Biochemist: The target is a DUF2249 domain-containing protein from Burkholderiales, with this sequence: METEISLNACGLQPPEPMELVLEAISQLQPNQRLRMLIDREPRPLYRILDNNGFLHTTQERPDYLYEILIWHKT

The starting antibody Fv is: VH: QVQLVQSGAEVKKPGSSVKVSCKASGYSFNLRTISWVRQAPGQGLEWMGRINILLETINYAQKFQGRVTITADKSTSTAYMELSSLRSEDTAVYYCARYTFLGARTVVIGYWGQGTTVTVSS VL: QSVLTQPPSASGTPGQRVTISCSGSSSNIGRNSINWYQQLPGTAPKLLIYDNNYRLRGVPDRFSGSKSGTSASLAISGLQSEDEADYYCAAWESSKQRWVFGGGIKLTVL

Predicted starting complex, target first:
């Protein structure tokens, strides 16, 4: 079982990035994390993660992309 | 994995409506996209529409626009497809299907319910 | 009428290689990946191939997919009796925000 799942939403237009990440986290196992790459900070996602039992960290890369790690709160 | 269990077969008269249910097992129901696809006897697959349950984003195939309504009930983890003004050519097996993420940026119709037979006859 | 075009049937004998075709347009196959579904008699379709040529986990490697321009193919090598099924190609069509399917091809194993 992979411990990290990768998602690349760069270049996608709303609502595609949100729909993509929702499908990905719906499959995420308790010992896995999702590594999401996106070209705009997806601020609406953070509340959805909180409300659905996920934690995250966000890093802005030097190339101005956002790298977001997502995993189950418990 | 998540299973999709659909309601039982129905026999309907022309001009009436049918509402097919699709119950998901699993705690991730409201994060998912559900599609509806039908298959007339001896015919191919025909996509009818989809809903992303959390976002409430809905797309209908143009052929069914105005006759189909796709909804979801988060409290029962159940999606619904209602088709109105039924005609004999609406006789088909109706499937719900969920999307699946297959890495990177790939989302496809991945898992299908068992199907619901709807027969429209006078 | 299906948006993607497939021949209505094909046949082969056990051990042979069979190729199933699918034709579309620039608005579907030309722009988006092709996926392949198997439907055994009396059952719901099952995903076999995604992103043109990737097999879903558990699918035998005798199934292979390819895409060129607006056309796609599914090849089945070492044909077996359990491969007798209907096969559908599918693609997203962004311009109309819909999934489109081929008409299906009935594969008979003789």
């Amino acid at each position: 079982m992979e411990t990290e799942i990768s998602l690349n939403a760069c270049g996608l237009q709303p609502p595609e990035p949100m729909e993509l990440v929702l499908e990905a986290i719906s499959q995420l196992q308790p010992n896995q994390r999702l590594r999401m790459l996106i070209d705009r900070e997806p601020r609406p996602l953070y509340r959805i993660l909180d409300n659905n039992g996920f934690l995250h960290t966000t890093q802005e890369r030097p190339d101005y992309l956002y790298e977001i790690l997502i995993w189950h709160k418990t | 994995q998540v299973q999709l269990v659909q309601s039982g077969a129905e026999v309907k008269k022309p001009g009436s409506s049918v509402k097919v249910s699709c119950k998901a097992s699993g705690y991730s129901f409201n994060l998912r996209t559900i599609s509806w696809v039908r298959q007339a006897p001896g015919q191919g697959l025909e996509w009818m529409g989809r809903i992303n349950i959390l976002l409430e984003t809905i797309n209908y195939a143009q052929k069914f626009q105005g006759r189909v309504t796709i909804t979801a009930d988060k409290s029962t983890s159940t999606a619904y497809m209602e088709l109105s003004s039924l005609r004999s050519e609406d006789t088909a097996v109706y499937y719900c299907a969920r999307y699946t993420f297959l890495g990177a940026r790939t989302v496809v119709i991945g898992y299908w319910g068992q199907g619901t037979t709807v027969t429209v006859s006078s | 009428q299906s948006v993607l075009t497939q021949p209505p049937s094909a046949s082969g004998t056990p051990g042979q290689r069979v190729t199933i075709s699918c034709s579309g347009s620039s608005s579907n196959i030309g722009r988006n990946s092709i996926n392949w579904y198997q439907q055994l008699p009396g059952t719901a379709p099952k995903l076999l191939i995604y992103d043109n040529n990737y097999r879903l986990r558990g699918v035998p490697d005798r199934f292979s997919g390819s895409k060129s321009g607006t056309s796609a193919s599914l090849a089945i090598s070492g044909l077996q009796s359990e491969d007798e099924a209907d096969y559908y190609c599918a693609a997203w069509e962004s311009s109309k925000q819909r999934w489109v399917f081929g008409g299906g091809i009935k594969l008979t194993v003789l």

Structural biologist: Every structure here is a prediction, and every statement about binding is inferred from those models rather than measured.

Biochemist: Numbering runs sequentially along each chain, with H: and L: marking the antibody's heavy and light chains and no prefix for the target. What does H:leucine 31 to valine do?

Structural biologist: H:Leu31, in CDR-H1, rests against the target's Leu22, Ile25 and Ser26. Predicted binding is greatly reduced. Valine only grazes Leu22 and Ser26, and H:Ser28 loses its contact with Ser26. The shorter side chain probably cannot reach far enough to cover this patch of helix.

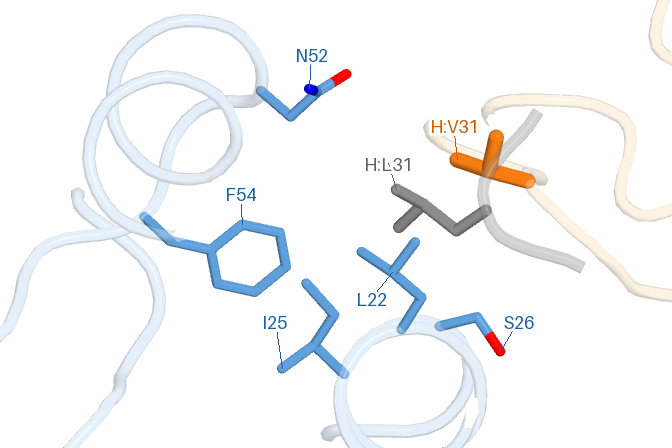
H:leucine 31 to valine near Leu22, Ile25 and Ser26, with the old side chain gray, the new one orange and target residues blue. Dashes in these pictures mark polar contacts in a single prediction; some don't hold up in repeat predictions, and the text doesn't count them.

Biochemist: What about H:phenylalanine 101 to methionine?

Structural biologist: This CDR-H3 residue lies against Ile5, Leu7, Leu20, Glu23 and Ala24, and its backbone hydrogen-bonds to Gln27. The mutant is a far poorer predicted binder. It has no reliable pose, so its contacts are unknown. A flexible methionine may be a poor substitute for a broad, rigid ring between the target's strand and helix.

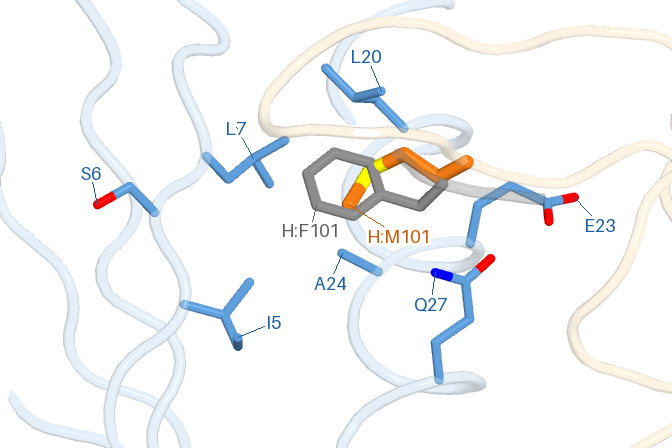
H:phenylalanine 101 to methionine, with the target's Ile5, Leu7, Leu20, Glu23 and Ala24.

Biochemist: And H:alanine 104 to leucine, in the same loop?

Structural biologist: H:Ala104 makes backbone-to-backbone hydrogen bonds with Ser6 and Asn8. Predicted binding is essentially unchanged, so alanine stays. Leucine keeps both bonds and adds packing against Ser6. The main chain seems to do the work here, which would leave the side chain some freedom.

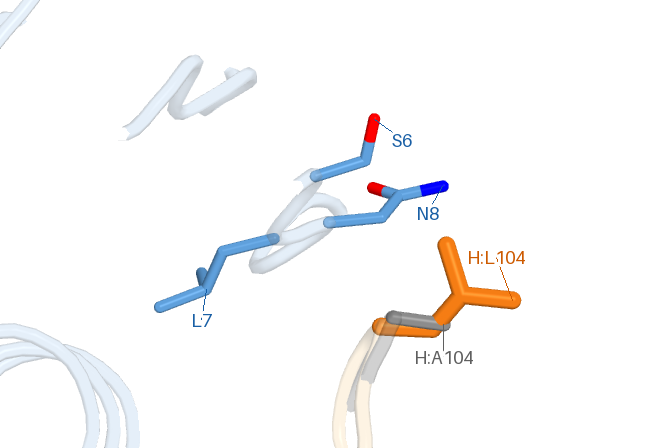
H:alanine 104 to leucine, beside the target's Ser6, Leu7 and Asn8.

Biochemist: How does H:arginine 105 to tyrosine fare?

Structural biologist: H:Arg105, also in CDR-H3, hydrogen-bonds to the backbone of Asn8 and Cys10 and to the Asn8 side chain. Computed binding goes down sharply. The mutant cannot be placed on the target with confidence, but a plausible cause is that one hydroxyl cannot replace arginine's several hydrogen-bond donors.

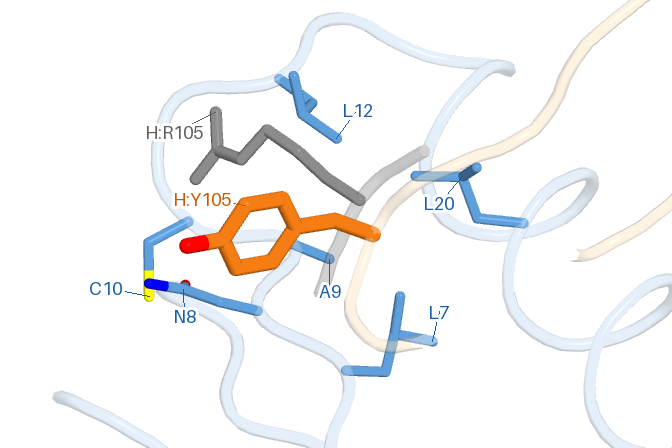
H:arginine 105 to tyrosine, with the target's Asn8, Cys10 and Leu12.

Biochemist: In CDR-H2, what follows from H:threonine 57 to glutamate?

Structural biologist: H:Thr57 hydrogen-bonds to Glu19. The replacement is computed to be strongly unfavorable. Glutamate makes contact with Pro15 but brings its negative charge close to that of Glu19, so repulsion is the likely problem.

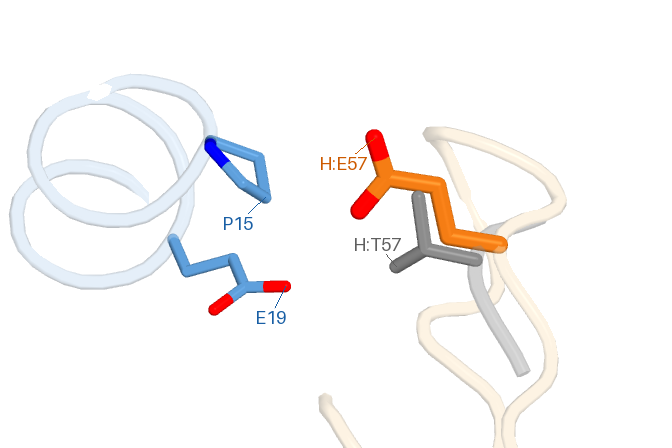
H:threonine 57 to glutamate, near the target's Pro15 and Glu19.

Biochemist: What happens with H:arginine 32 to histidine?

Structural biologist: H:Arg32, in CDR-H1, forms a salt bridge with Glu23 and lies against Ser26, hydrogen-bonding to its backbone. Predicted binding is reduced. Histidine touches and hydrogen-bonds to both residues, and H:Arg98 gains a bond to Gln27. However, packing is lost between H:Ser28 and Ser26, H:Leu31 and Ile25, and H:Val107 and Leu20. Those wider losses may outweigh the new bonds.

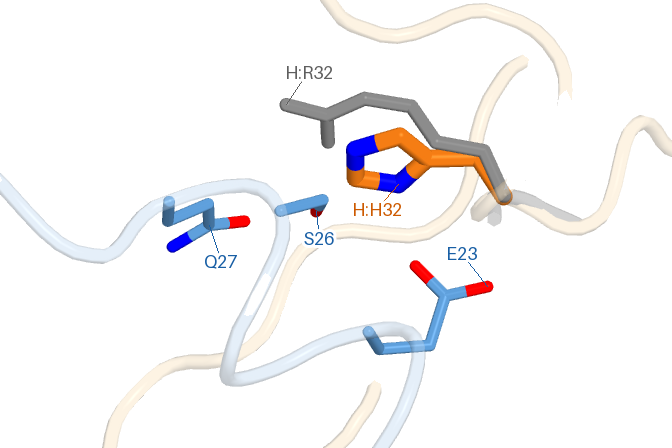
H:arginine 32 to histidine, with the target's Glu23, Ser26 and Gln27.

Biochemist: And H:threonine 57 to isoleucine?

Structural biologist: The working design is still the starting sequence, with the threonine hydroxyl bonded to Glu19. This mutant is a better predicted binder and becomes the working design. Isoleucine gives up the hydrogen bond and packs against Pro15 and Glu19. Since glutamate also reaches Pro15, the benefit probably lies in covering that spot with a nonpolar group that Glu19 does not repel.

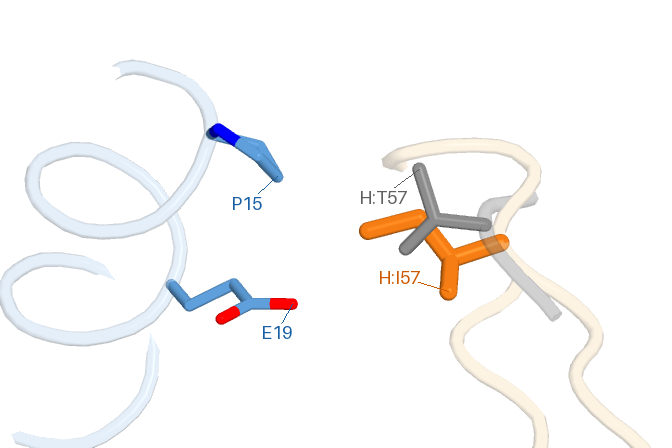
H:threonine 57 to isoleucine, near the target's Pro15 and Glu19.

Biochemist: What does H:asparagine 52 to glutamine do on that background?

Structural biologist: H:Asn52, in CDR-H2, has no consistent contact with the target. Computed binding goes up, and the replacement is carried forward. Glutamine brushes Glu19 and Leu22, while H:Leu54 loses contact with Ile48 and H:Leu55 with Glu19. The extra reach may help, though such light contacts do not clearly explain the gain.

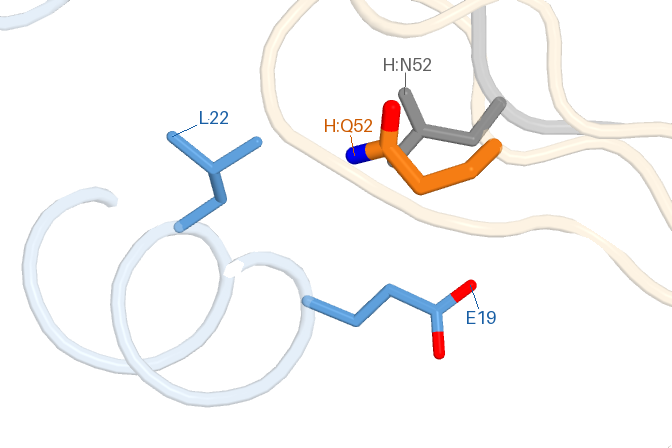
H:asparagine 52 to glutamine, with the target's Glu19 and Leu22.

Biochemist: In the light chain, what about L:tyrosine 54 to lysine?

Structural biologist: L:Tyr54, in CDR-L2, makes no lasting contact with the target. Predicted binding stays about level, and tyrosine is retained. Lysine finds no partner either, presumably because the position is too far from the interface.

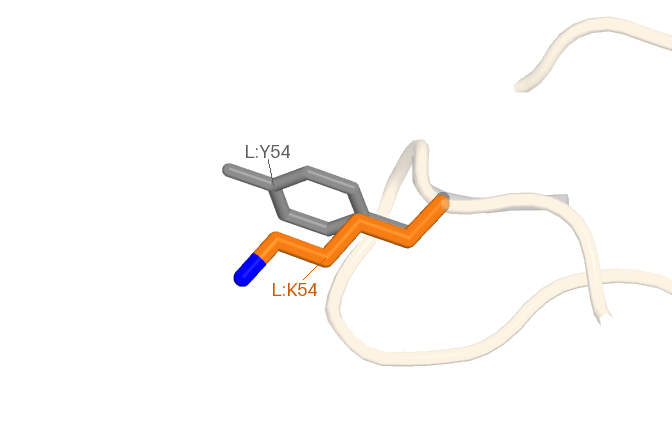
L:tyrosine 54 to lysine, with no target residue close enough to be drawn.

Biochemist: How does H:arginine 105 to leucine compare?

Structural biologist: In the working design, the arginine bonds to the backbone of Asn8 and Cys10 and leans on Leu12. Predicted binding is much reduced. Leucine merely skims Leu7 and Asn8, and neighboring H:Ala104 loses its backbone bond to Asn8. Together with the tyrosine result, this suggests that the site needs arginine's reach and donor groups, which bulk alone cannot supply.

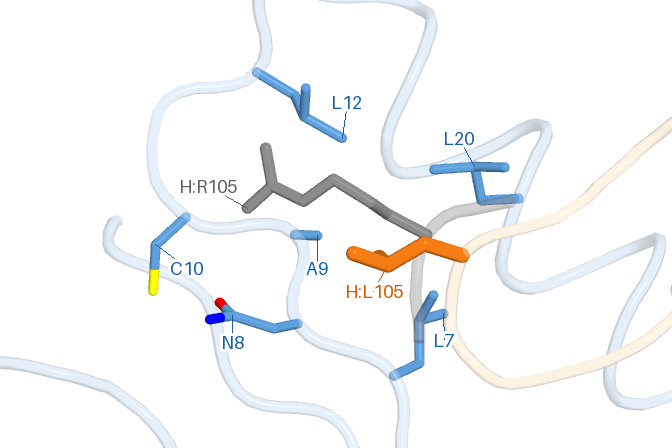
H:arginine 105 to leucine, with the target's Leu7, Asn8, Cys10 and Leu12.

Biochemist: What comes of L:tryptophan 92 to lysine?

Structural biologist: L:Trp92, in CDR-L3, has only a glancing contact with Glu16. The replacement is computed to be favorable and joins the working design. Lysine's contact with Glu16 is just as slight, but H:Asn30 gains a hydrogen bond to the target's Asn52, H:Gln52 settles against Glu19, and H:Leu54 regains Ile48. A positive charge may suit this acidic neighborhood, or removing the large ring may let the heavy chain seat better.

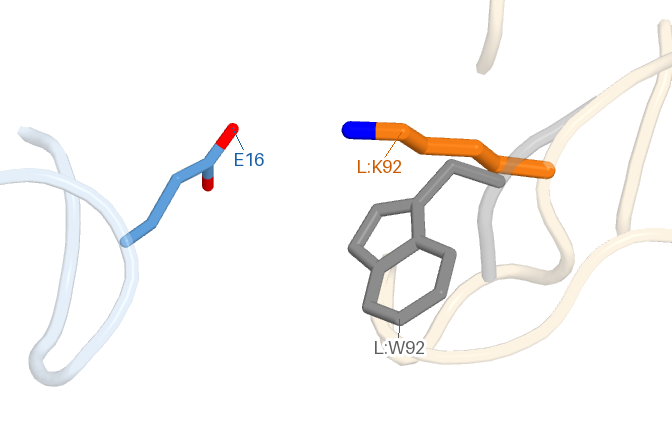
L:tryptophan 92 to lysine, near the target's Glu16.

Biochemist: And H:glutamine 52 to leucine?

Structural biologist: H:Gln52 now rests on Glu19. The mutant is a comparable predicted binder, so glutamine stays. Leucine keeps that contact, H:Leu31 gains Leu22, and H:Arg32 gains a salt bridge to Glu23 and a hydrogen bond to Ser26. Meanwhile H:Leu55 loses Leu22, and L:Lys96 loses its salt bridge to Glu16. These shifts may cancel, and glutamine's amide appears dispensable.

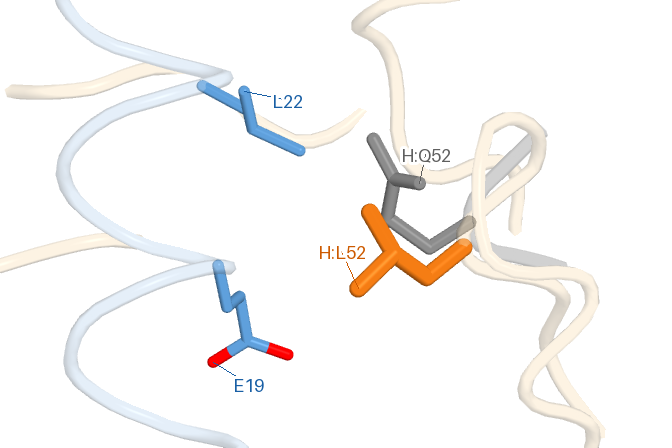
H:glutamine 52 to leucine, with the target's Glu19 and Leu22.

Biochemist: What is the effect of H:arginine 32 to asparagine?

Structural biologist: Here the arginine touches Ser26 and bonds to its backbone, without a steady salt bridge to Glu23. Predicted binding is about unchanged, and arginine remains. Asparagine hydrogen-bonds to Glu23 and Ser26 and still packs against the serine. H:Ser28 gains a backbone bond to Ser26, while H:Asn30 loses its bond to the target's Asn52. Positive charge thus seems optional. Asparagine may fit more easily than histidine's ring, although the two mutants have different backgrounds.

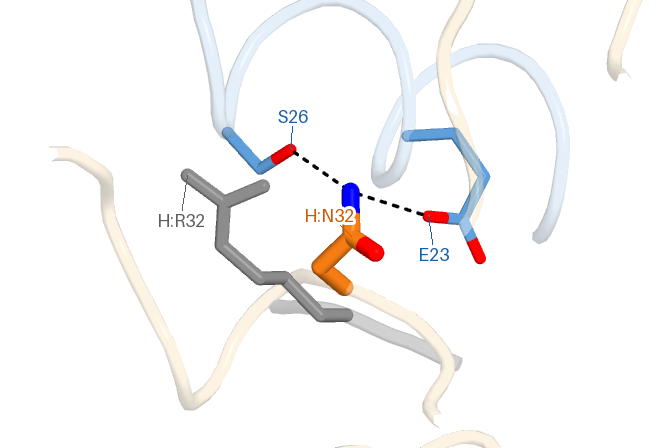
H:arginine 32 to asparagine, with the target's Glu23 and Ser26.

Biochemist: What about H:alanine 104 to proline?

Structural biologist: The alanine backbone still pairs with Ser6 and Asn8. Computed binding hardly moves, and proline is not adopted. Lacking an amide hydrogen, it loses the Ser6 bond, but keeps the Asn8 bond and packs against Ser6 and Leu7. Elsewhere H:Thr100 bonds to Gln27, H:Leu31 meets Leu22 and H:Arg105 packs against Asn8, while H:Asn30 loses its hydrogen bond. The added contacts plausibly offset the losses.

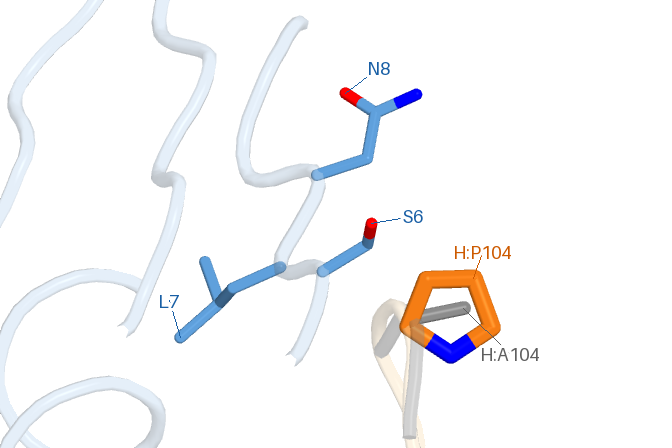
H:alanine 104 to proline, beside the target's Ser6, Leu7 and Asn8.

Biochemist: How does L:glutamine 97 to lysine turn out?

Structural biologist: L:Gln97, in CDR-L3, lightly brushes Pro15 and Glu19. The replacement is computed to be roughly neutral and is left out. Lysine holds no steady contact, though H:Ile57 picks up packing against Glu19. Simply adding positive charge near this acidic patch is apparently not enough.

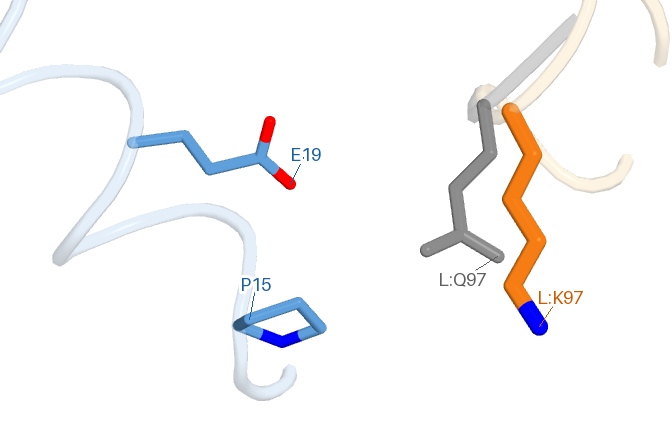
L:glutamine 97 to lysine, near the target's Pro15 and Glu19.

Biochemist: And H:threonine 100 to serine?

Structural biologist: In the working design, this CDR-H3 threonine only grazes Glu23 and Gln27. Predicted binding is much the same, so threonine is kept. Serine makes the same faint contacts, suggesting that the methyl group contributes little.

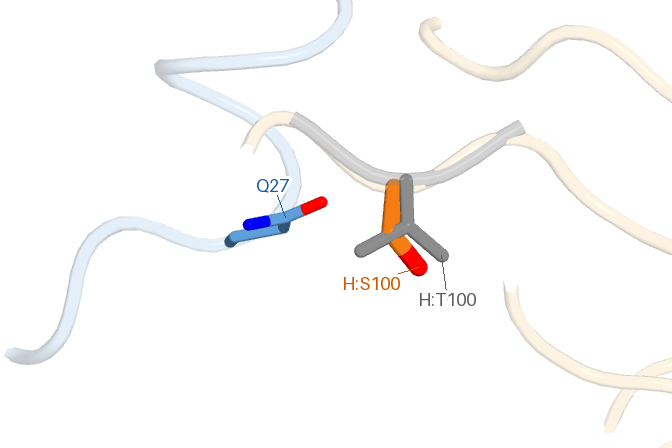
H:threonine 100 to serine, beside the target's Gln27.

Biochemist: What does H:valine 107 to methionine do?

Structural biologist: H:Val107, in CDR-H3, sits against Leu20 and Glu23. The mutant is neither a clearly better nor a poorer predicted binder, and valine stays. Methionine keeps both contacts and extends to Glu19. H:Leu31 trades the target's Asn52 for Leu22, H:Thr100 bonds to Gln27, and L:Gln97 packs against Pro15. There is room for a longer side chain, but valine may already cover what matters.

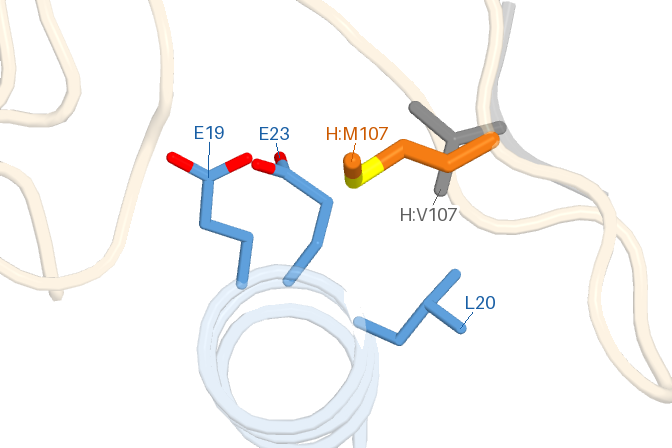
H:valine 107 to methionine, with the target's Glu19, Leu20 and Glu23.

Biochemist: What about H:serine 28 to threonine?

Structural biologist: H:Ser28, in CDR-H1, lies against Ser26. Computed binding holds about steady, and serine is retained. Threonine makes the same contact, so its extra methyl group seems neither to help nor to crowd the site.

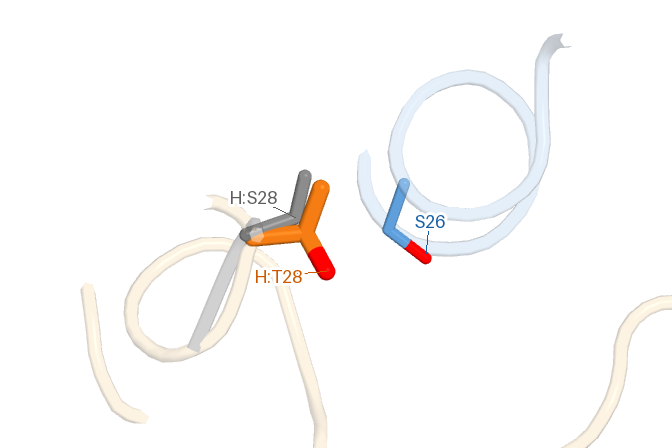
H:serine 28 to threonine, beside the target's Ser26.

Biochemist: Which design is best overall?

Structural biologist: It combines H:threonine 57 to isoleucine, H:asparagine 52 to glutamine and L:tryptophan 92 to lysine. It is a far better predicted binder than the start, and its interface is modelled with confidence.

Its sequence is: VH: QVQLVQSGAEVKKPGSSVKVSCKASGYSFNLRTISWVRQAPGQGLEWMGRIQILLEIINYAQKFQGRVTITADKSTSTAYMELSSLRSEDTAVYYCARYTFLGARTVVIGYWGQGTTVTVSS VL: QSVLTQPPSASGTPGQRVTISCSGSSSNIGRNSINWYQQLPGTAPKLLIYDNNYRLRGVPDRFSGSKSGTSASLAISGLQSEDEADYYCAAKESSKQRWVFGGGIKLTVL

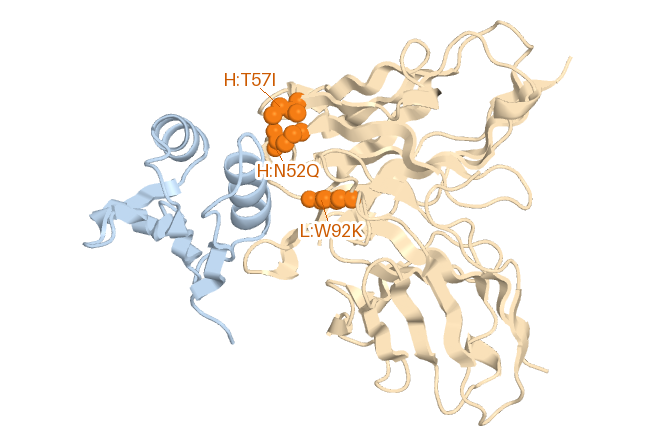
The whole final complex, with the target pale blue, the antibody pale orange and the side chains that differ from the start as orange spheres.

Biochemist: So what does this target want from a binder?

Structural biologist: The predictions favor an interface carried mainly by the heavy chain. They call for the aromatic ring of H:Phe101 between the target's strand and helix, the long hydrogen-bond donor H:Arg105 at the backbone of Asn8 and Cys10, and the nonpolar reach of H:Leu31 around Ile25 and Ser26. H:Ala104 adds backbone pairing with the strand, and leucine or proline is tolerated there.

Around Pro15, Glu16 and Glu19, they favor nonpolar H:Ile57, glutamine or leucine over asparagine at H:52, and lysine over tryptophan at L:92. H:Arg50 and L:Lys96 form modelled salt bridges to Glu19 and Glu16, respectively, though no mutant tests their importance. The replacements at H:28, H:100, H:107, L:54 and L:97 make little predicted difference.

The predictions argue against putting a negative charge beside Glu19, shortening H:Leu31, exchanging the H:Phe101 ring for a flexible chain, or trading the donors of H:Arg105 for bulk. At H:32, they accept arginine or asparagine, while histidine is unfavorable in the starting background.